The target is holo-[acyl-carrier-protein] synthase.

Target sequence: MAIGVDIEDIERFKGKSEDFFNRVFTDLELEYCFKYSKPESHLAARFCAKEAVVKALTALDIENVSYKDIEVFHNEKHCPQIRILKPIDKNIIFQLSLSHDRTKAIAFVTAQEQ

Starting nanobody, numbered sequentially along the chain: QLQLQESGPGLVKPSETLSLTCTVSGGSIIAPRKSYGWIRQPPGKGLEWIGHIDPMLDTYYNPSLENRVTISVDTSKNQFSLKLSSVTAADTAVYYCARGYSEGETGLLPDYRGQGTLVTVSS

Predicted starting complex, target first:
């Protein structure tokens, strides 16, 4: 089992260009985040999730996964989950937890190879 | 295959601005955990970190140069640039663009480097 964690200042996501958002986040993620009046905390949390996933995958010797290859979505119980949108050589089960306060977002990821 | 290619003038007059571009192929400049930046080697000296851009496009500069340096990115062309203003003979060096892991304001730990381009500051 591998883990990844990432923490980011929410303020870093103010003033980013549309091009930056489109290169980092999937359309599903952007649609979700921009339903909120303050999307920055949700964007930061998803960025943290993507960073945490890459850290966990690196520990499993899995490389070349881009930000848009990693999608954070919610299941029918409104729990955040990870899916990888490109083929990878190993079957991996992810678990994800997100949190934020007024200034920072954090994501914790476990990656278990089957 | 990641490739980094420096381009720009090899000769710059004192007090003018040194301007270089790095073209990145085989990888995106917006990529998880990878930062892109500039290092240089003056004649007879070791490598000196100039600055870099992290995956969020935030910039980090060597404090000794930060008043004179600007690093920018053109994501549509997958390119990033260096501008170093008010150059003197001390800025003569081989300049390399590089990819690596950000150490924030303390530097860049490179894992890929271009071939380098000599920039001479001379009247």
């Amino acid at each position: 089992m591998a883990i990844g964690v990432d923490i980011e200042d929410i303020e870093r996501f103010k003033g980013k260009s549309e091009d930056f958002f489109n290169r980092v986040f999937t359309d599903l993620e952007l649609e979700y985040c921009f339903k909120y009046s303050k999307p920055e905390s949700h964007l930061a949390a998803r960025f943290c999730a993507k960073e945490a996933v890459v850290k966990a995958l690196t520990a499993l010797d899995i490389e070349n996964v881009s930000y848009k290859d990693i999608e954070v979505f919610h299941n029918e119980k409104h729990c955040p989950q990870i899916r990888i949108l490109k083929p990878i050589d190993k079957n991996i089960i992810f678990q994800l937890s997100l949190s934020h306060d007024r200034t920072k977002a954090i994501a914790f990821v476990t990656a278990q190879e089957q | 295959q990641l490739q980094l290619q420096e381009s720009g003038p090899g000769l710059v007059k004192p007090s003018e601005t040194l301007s270089l571009t790095c073209t990145v192929s085989g990888g995106s400049i917006i990529a998880p955990r990878k930062s892109y930046g500039w290092i240089r080697q003056p004649p007879g000296k070791g490598l000196e970190w100039i600055g870099h851009i992290d995956p969020m496009l935030d910039t980090y500069y060597n404090p000794s140069l930060e008043n004179r340096v600007t690093i920018s990115v053109d994501t549509s062309k997958n390119q990033f640039s260096l501008k170093l203003s008010s150059v003197t003979a001390a800025d003569t060096a081989v300049y390399y663009c590089a990819r690596g892991y950000s150490e924030g304001e303390t530097g860049l730990l490179p894992d890929y480097r271009g071939q380098g381009t000599l920039v001479t500051v001379s009247s």

All structures and binding outcomes here are computational estimates, and none has been measured.

### Variant 1: P32Y

P32Y replaces a proline in the binder's CDR1 that rests against target Val54, Ser66 and Tyr67. Predicted binding by this variant trails far behind that of the starting design, which remains the incumbent.

No reliable bound arrangement emerges. Tyrosine may be too large for the spot, and the loop may also depend on proline's restricted backbone.

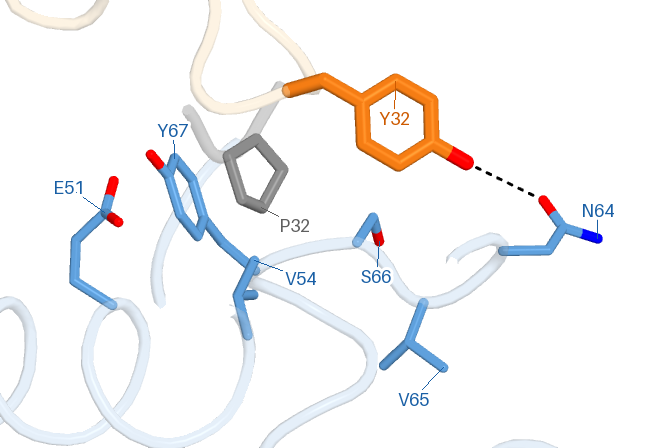
P32Y, with the old side chain in gray, the new one in orange, and target residues including Val54, Ser66 and Tyr67 in blue. Dashes in these pictures mark polar contacts in a single prediction; the text follows the consensus of the predictions, so the two can differ.

### Variant 2: L57F and Y60H

Next are L57F and Y60H in CDR2, where Leu57 lies against target Phe20 and Tyr60 grazes target Arg12. The predicted call is reduced binding.

Neither new residue keeps a steady contact. Binder Thr75 shifts its hydrogen bond from target Asp19 to Arg23, and binder Arg33 comes near the like-charged target Lys55. Losing the leucine's fit is a plausible cause, though the two mutations are not separated.

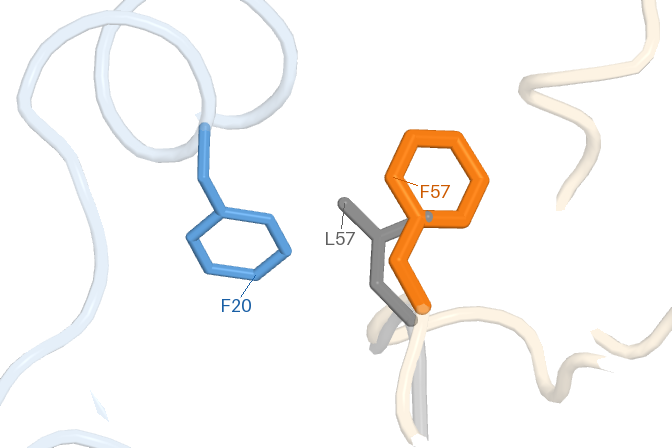
L57F beside target Phe20.

### Variant 3: R33Y and D54S

R33Y changes a CDR1 arginine lying along target Val54 and Lys55, while D54S changes a CDR2 aspartate salt-bridged to target Arg12. With both in place, modelled binding falls.

Binder Tyr33 keeps the old packing and adds target Thr58, plus a backbone hydrogen bond with target Glu51. Binder Ser54 makes no lasting contact. The lost charge pair probably outweighs whatever the tyrosine adds.

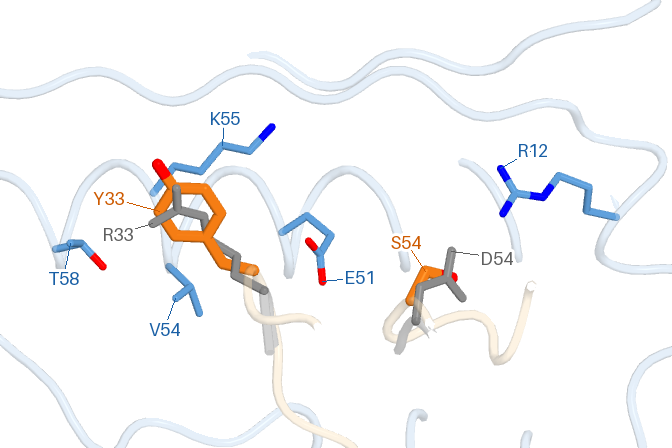
R33Y and D54S with target Arg12, Glu51, Val54, Lys55 and Thr58.

### Variant 4: A31S and M56Y

A31S alters a CDR1 alanine that brushes target Tyr67. M56Y alters a CDR2 methionine nestled against target Arg12, Phe13 and Phe47, with a backbone hydrogen bond to target Lys16. For predicted binding, the pair is severely detrimental.

The binder can no longer be placed with confidence. I suspect position 56, since a rigid ring with a polar tip may fit poorly where a flexible, nonpolar chain sat among phenylalanines.

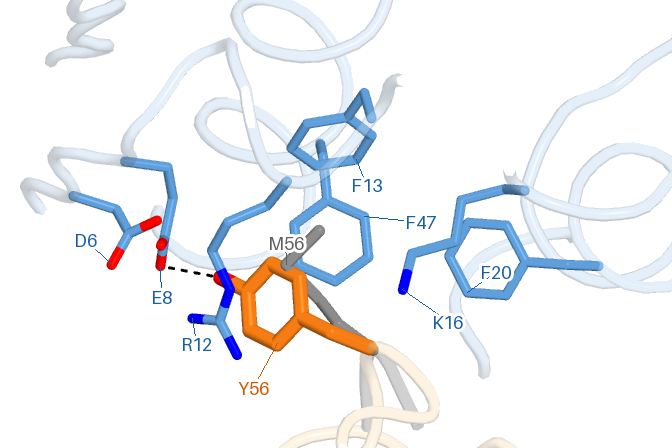
M56Y among target Arg12, Phe13, Lys16, Phe20 and Phe47.

### Variant 5: A31L and P32S

A31L and P32S change neighbours in CDR1: the alanine at the edge of target Tyr67, and the proline against target Val54, Ser66 and Tyr67. In this mutant, computed binding is greatly diminished.

There is no trustworthy complex to inspect. Small serine now joins large tyrosine in a poor result at position 32, which suggests that proline's shape or stiffness matters, although the leucine could contribute.

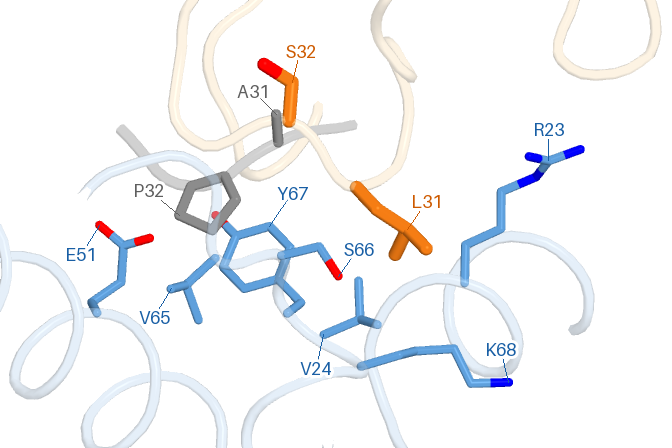
P32S and A31L laid onto the earlier design's pose, near target Arg23, Val65, Ser66 and Tyr67.

### Variant 6: M56W

M56W changes only the methionine that meets target Arg12, Phe13, Lys16 and Phe47. Introducing it into the binder sharply lowers predicted affinity.

No convincing binding mode remains, and here position 56 alone is responsible. As with tyrosine, the likely trouble is a broad aromatic ring in a space suited to a slimmer chain.

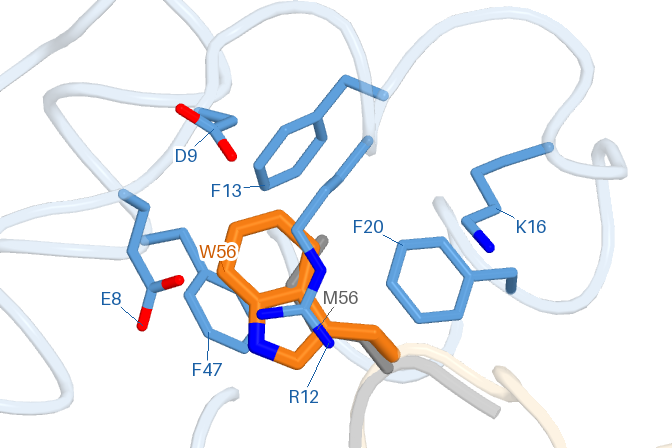
M56W with target Arg12, Phe13, Lys16, Phe20 and Phe47.

### Variant 7: S35A and E103P

S35A in CDR1 and E103P in CDR3 replace residues that have no steady contact with the target. Predicted binding by this variant surpasses that of the incumbent, and both mutations are carried forward.

Binder Ala35 and Pro103 do not engage the target either, so contacts don't explain the gain. Steadier loops or the removal of a negative charge might help, but neither mutation can take the credit alone.

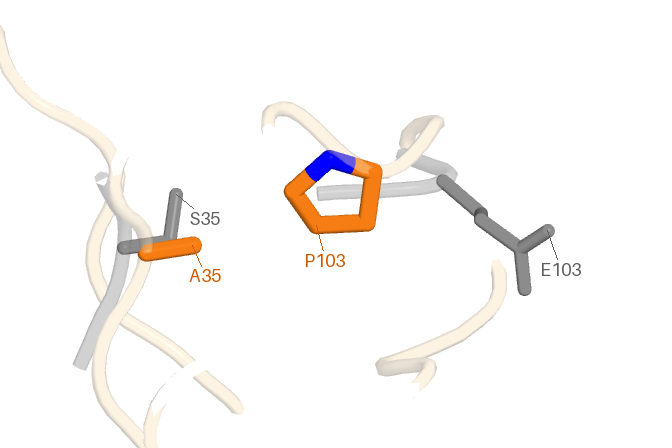
S35A and E103P, with no target residue close enough to draw.

### Variant 8: A31V

Now consider A31V, which enlarges the CDR1 alanine skimming target Tyr67. The prediction is enhanced binding, making this the new incumbent.

Binder Val31 still only skims that tyrosine, and binder Met56 loses some packing against target Lys16, so the contacts offer no clear reason. A beta-branched residue restricts the backbone and may help hold the neighbouring binder Ile30 and Pro32 in position.

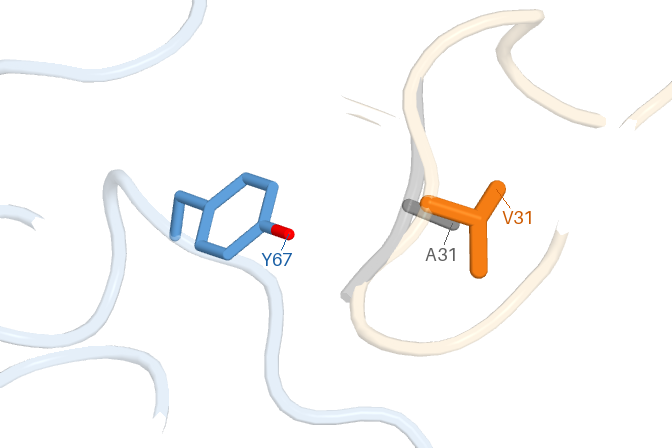
A31V beside target Tyr67.

### Variant 9: R33K and P55T

R33K swaps the arginine against target Val54 and Lys55, and P55T swaps a CDR2 proline resting on target Tyr67. With these in place, expected binding falls.

Binder Lys33 keeps target Val54, hydrogen-bonds to Thr58 and forms a salt bridge with Glu63. Binder Thr55 both touches and hydrogen-bonds to target Tyr67. Elsewhere, binder Ser28 and Asn78 gain hydrogen bonds to target Arg23. These additions don't account for a decline. Perhaps the new polar contacts barely repay the cost of shedding water, while losing proline loosens CDR2.

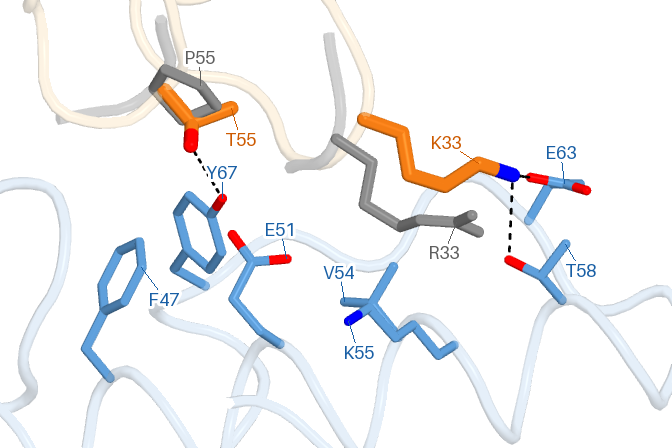
R33K and P55T with target Val54, Lys55, Thr58, Glu63 and Tyr67.

### Variant 10: P32L and D58E

P32L replaces the proline on target Val54, Ser66 and Tyr67, while D58E lengthens a CDR2 aspartate paired with target Arg12 and Lys16. For modelled binding, the combination is highly detrimental.

The bound position becomes uncertain. Glutamate preserves the charge, so the earlier results make proline loss the likelier cause. If so, being nonpolar is not enough at position 32.

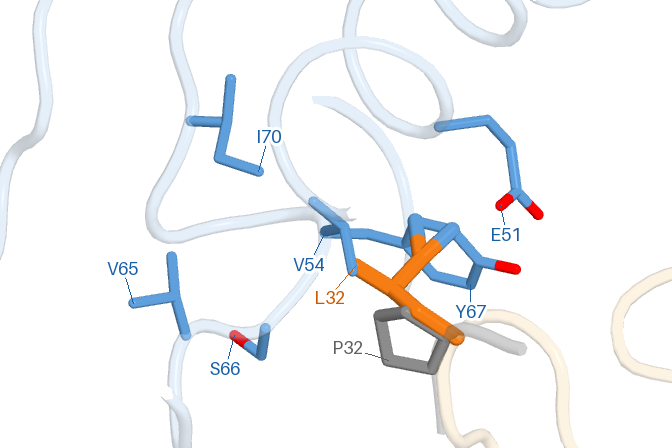
P32L near target Val54, Ser66, Tyr67 and Ile70.

### Variant 11: L57H

L57H puts histidine in place of the CDR2 leucine that leans on target Phe20. The mutant's predicted binding is greatly diminished.

Binder His57 hardly reaches that phenylalanine, although binder Thr75 picks up a hydrogen bond to target Arg23. This single mutation shows that the leucine matters. Histidine is more polar, but nonpolar phenylalanine also lost the contact, so leucine's branched shape probably counts too.

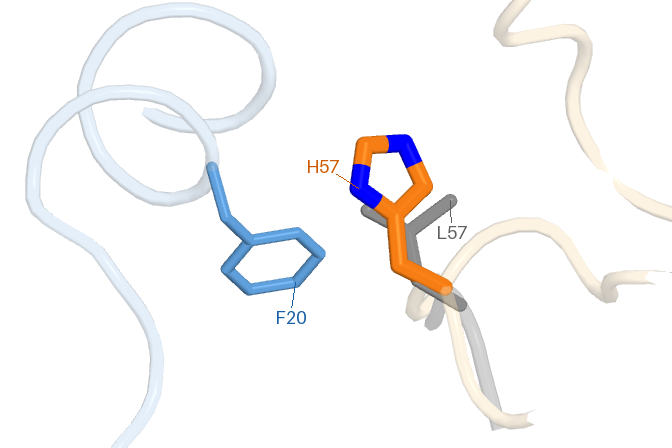
L57H beside target Phe20.

### Variant 12: I29V and V31L

In CDR1, I29V trims a residue that grazes target Arg23, and V31L extends the one grazing target Tyr67. Introducing both lowers computed affinity.

Binder Val29 has no steady contact, and Leu31 remains marginal against target Tyr67. With so little changing at the interface, the cost may lie in loop shape, through poorer internal packing at 29 or the loss of beta-branching at 31.

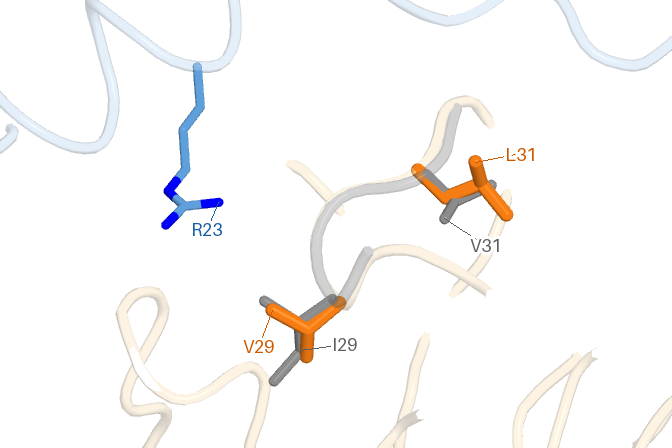
V31L and I29V with target Arg23.

### Variant 13: P32Y and M56W

P32Y and M56W are combined here. In the incumbent, the proline meets target Val54, Ser66 and Tyr67, and the methionine meets target Arg12, Phe13, Phe20 and Phe47, with its backbone bond to Lys16. Predicted binding by the variant trails the incumbent's by a wide margin.

Again no dependable complex appears. Each mutation was damaging alone, and neither their pairing nor the mutations adopted since appears to make room for the rings.

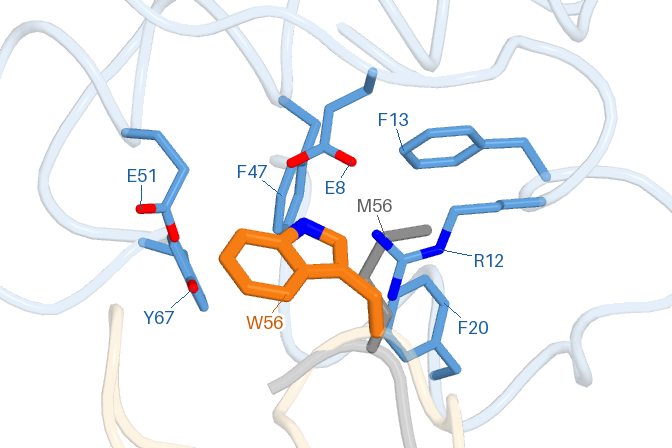
M56W laid onto the earlier design's pose, among target Arg12, Phe13, Phe20 and Phe47.

### Variant 14: M56I and Y101R

Next come M56I, at the methionine against target Arg12, Phe13, Phe20 and Phe47, and Y101R, at a CDR3 tyrosine with no steady target contact. The predicted call is enhanced binding, and the pair joins the incumbent.

Binder Ile56 no longer engages target Phe20 but keeps the other packing and the backbone bond to target Lys16. Binder Arg101 makes no lasting contact, while binder Ser28 and Asn78 gain hydrogen bonds to target Arg23. Compact isoleucine may fill the nonpolar site with less flexibility to lose, though an indirect effect of Y101R cannot be excluded.

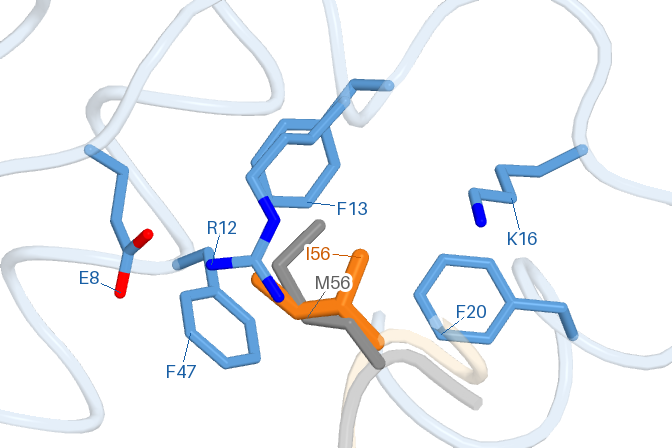
M56I with target Arg12, Phe13, Lys16, Phe20 and Phe47.

### Variant 15: I29V and I30M

I29V shortens the CDR1 residue brushing target Arg23, and I30M replaces its neighbour, which sits against target Phe20, Arg23 and Tyr67. With both in place, predicted binding drops.

Binder Met30 loses target Tyr67, and binder Val29 has no steady contact. Target Arg23 gives up its hydrogen bonds to binder Ser28 and Asn78 and bonds to Thr75, while binder Arg33 nears the positive target Lys55. Isoleucine may bridge the target's aromatic rings better, but I29V has now appeared in both of these weakened CDR1 variants and may share the blame.

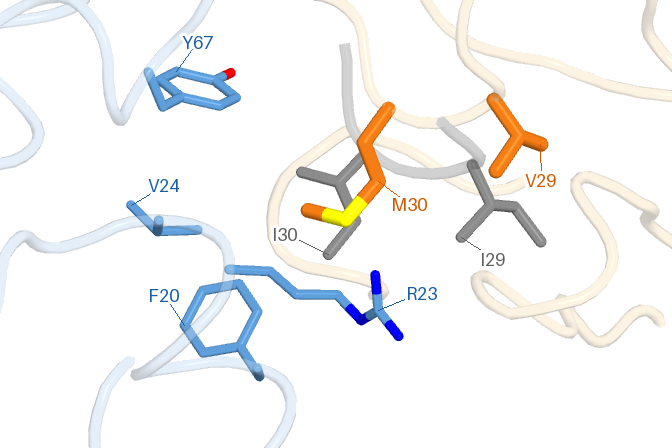
I30M and I29V with target Phe20, Arg23, Val24 and Tyr67.

### Variant 16: P32M and L57R

P32M changes the proline against target Val54, Ser66 and Tyr67, and L57R changes the leucine on target Phe20. For expected binding, this pair is strongly detrimental.

The binder has no well-defined placement. Either mutation could be responsible, since one removes the proline's constraint and the other puts a charge at a nonpolar contact.

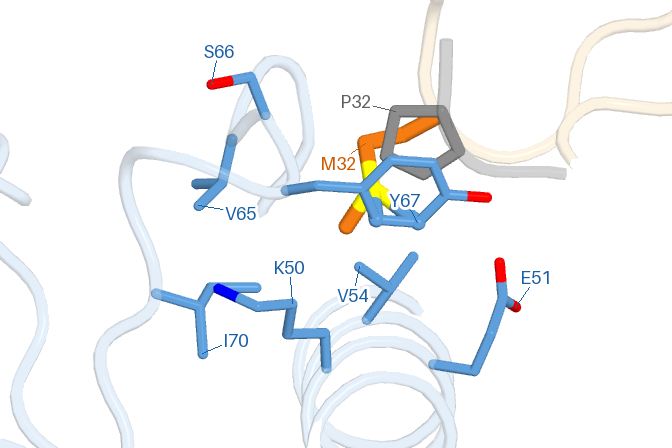
P32M near target Val54, Val65, Ser66 and Tyr67.

### The resulting design

The best design is variant 14, which carries A31V, S35A, M56I, Y101R and E103P. Its interface is confidently modelled, and it is predicted to bind far better than the start.

Final sequence: QLQLQESGPGLVKPSETLSLTCTVSGGSIIVPRKAYGWIRQPPGKGLEWIGHIDPILDTYYNPSLENRVTISVDTSKNQFSLKLSSVTAADTAVYYCARGRSPGETGLLPDYRGQGTLVTVSS

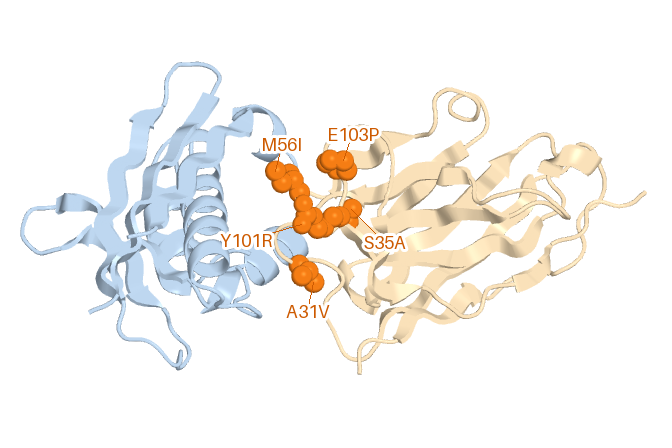
The whole final complex, with the target in pale blue, the binder in pale orange and side chains that differ from the start as orange spheres.

The predictions favor compact nonpolar side chains in the binder's CDR1 and CDR2. That means proline at 32 against target Val54, Ser66 and Tyr67, an aliphatic residue such as isoleucine at 56 against target Phe13 and Phe47, and leucine at 57 on target Phe20. Valine at 31 helps, apparently indirectly. Paired mutations give weaker support for keeping binder Ile30 and Pro55 on target Tyr67.

Around that core, the favored design pairs binder Asp54 with target Arg12, and binder Asp58 with target Arg12 and Lys16. Binder Tyr60 hydrogen-bonds to target Arg12, and binder Ser28, Thr75 and Asn78 to target Arg23.

The predictions argue against replacing binder Pro32, putting large aromatics at 56, or putting rings or a positive charge at 57. Extra polar contacts alone are no sign of a better design.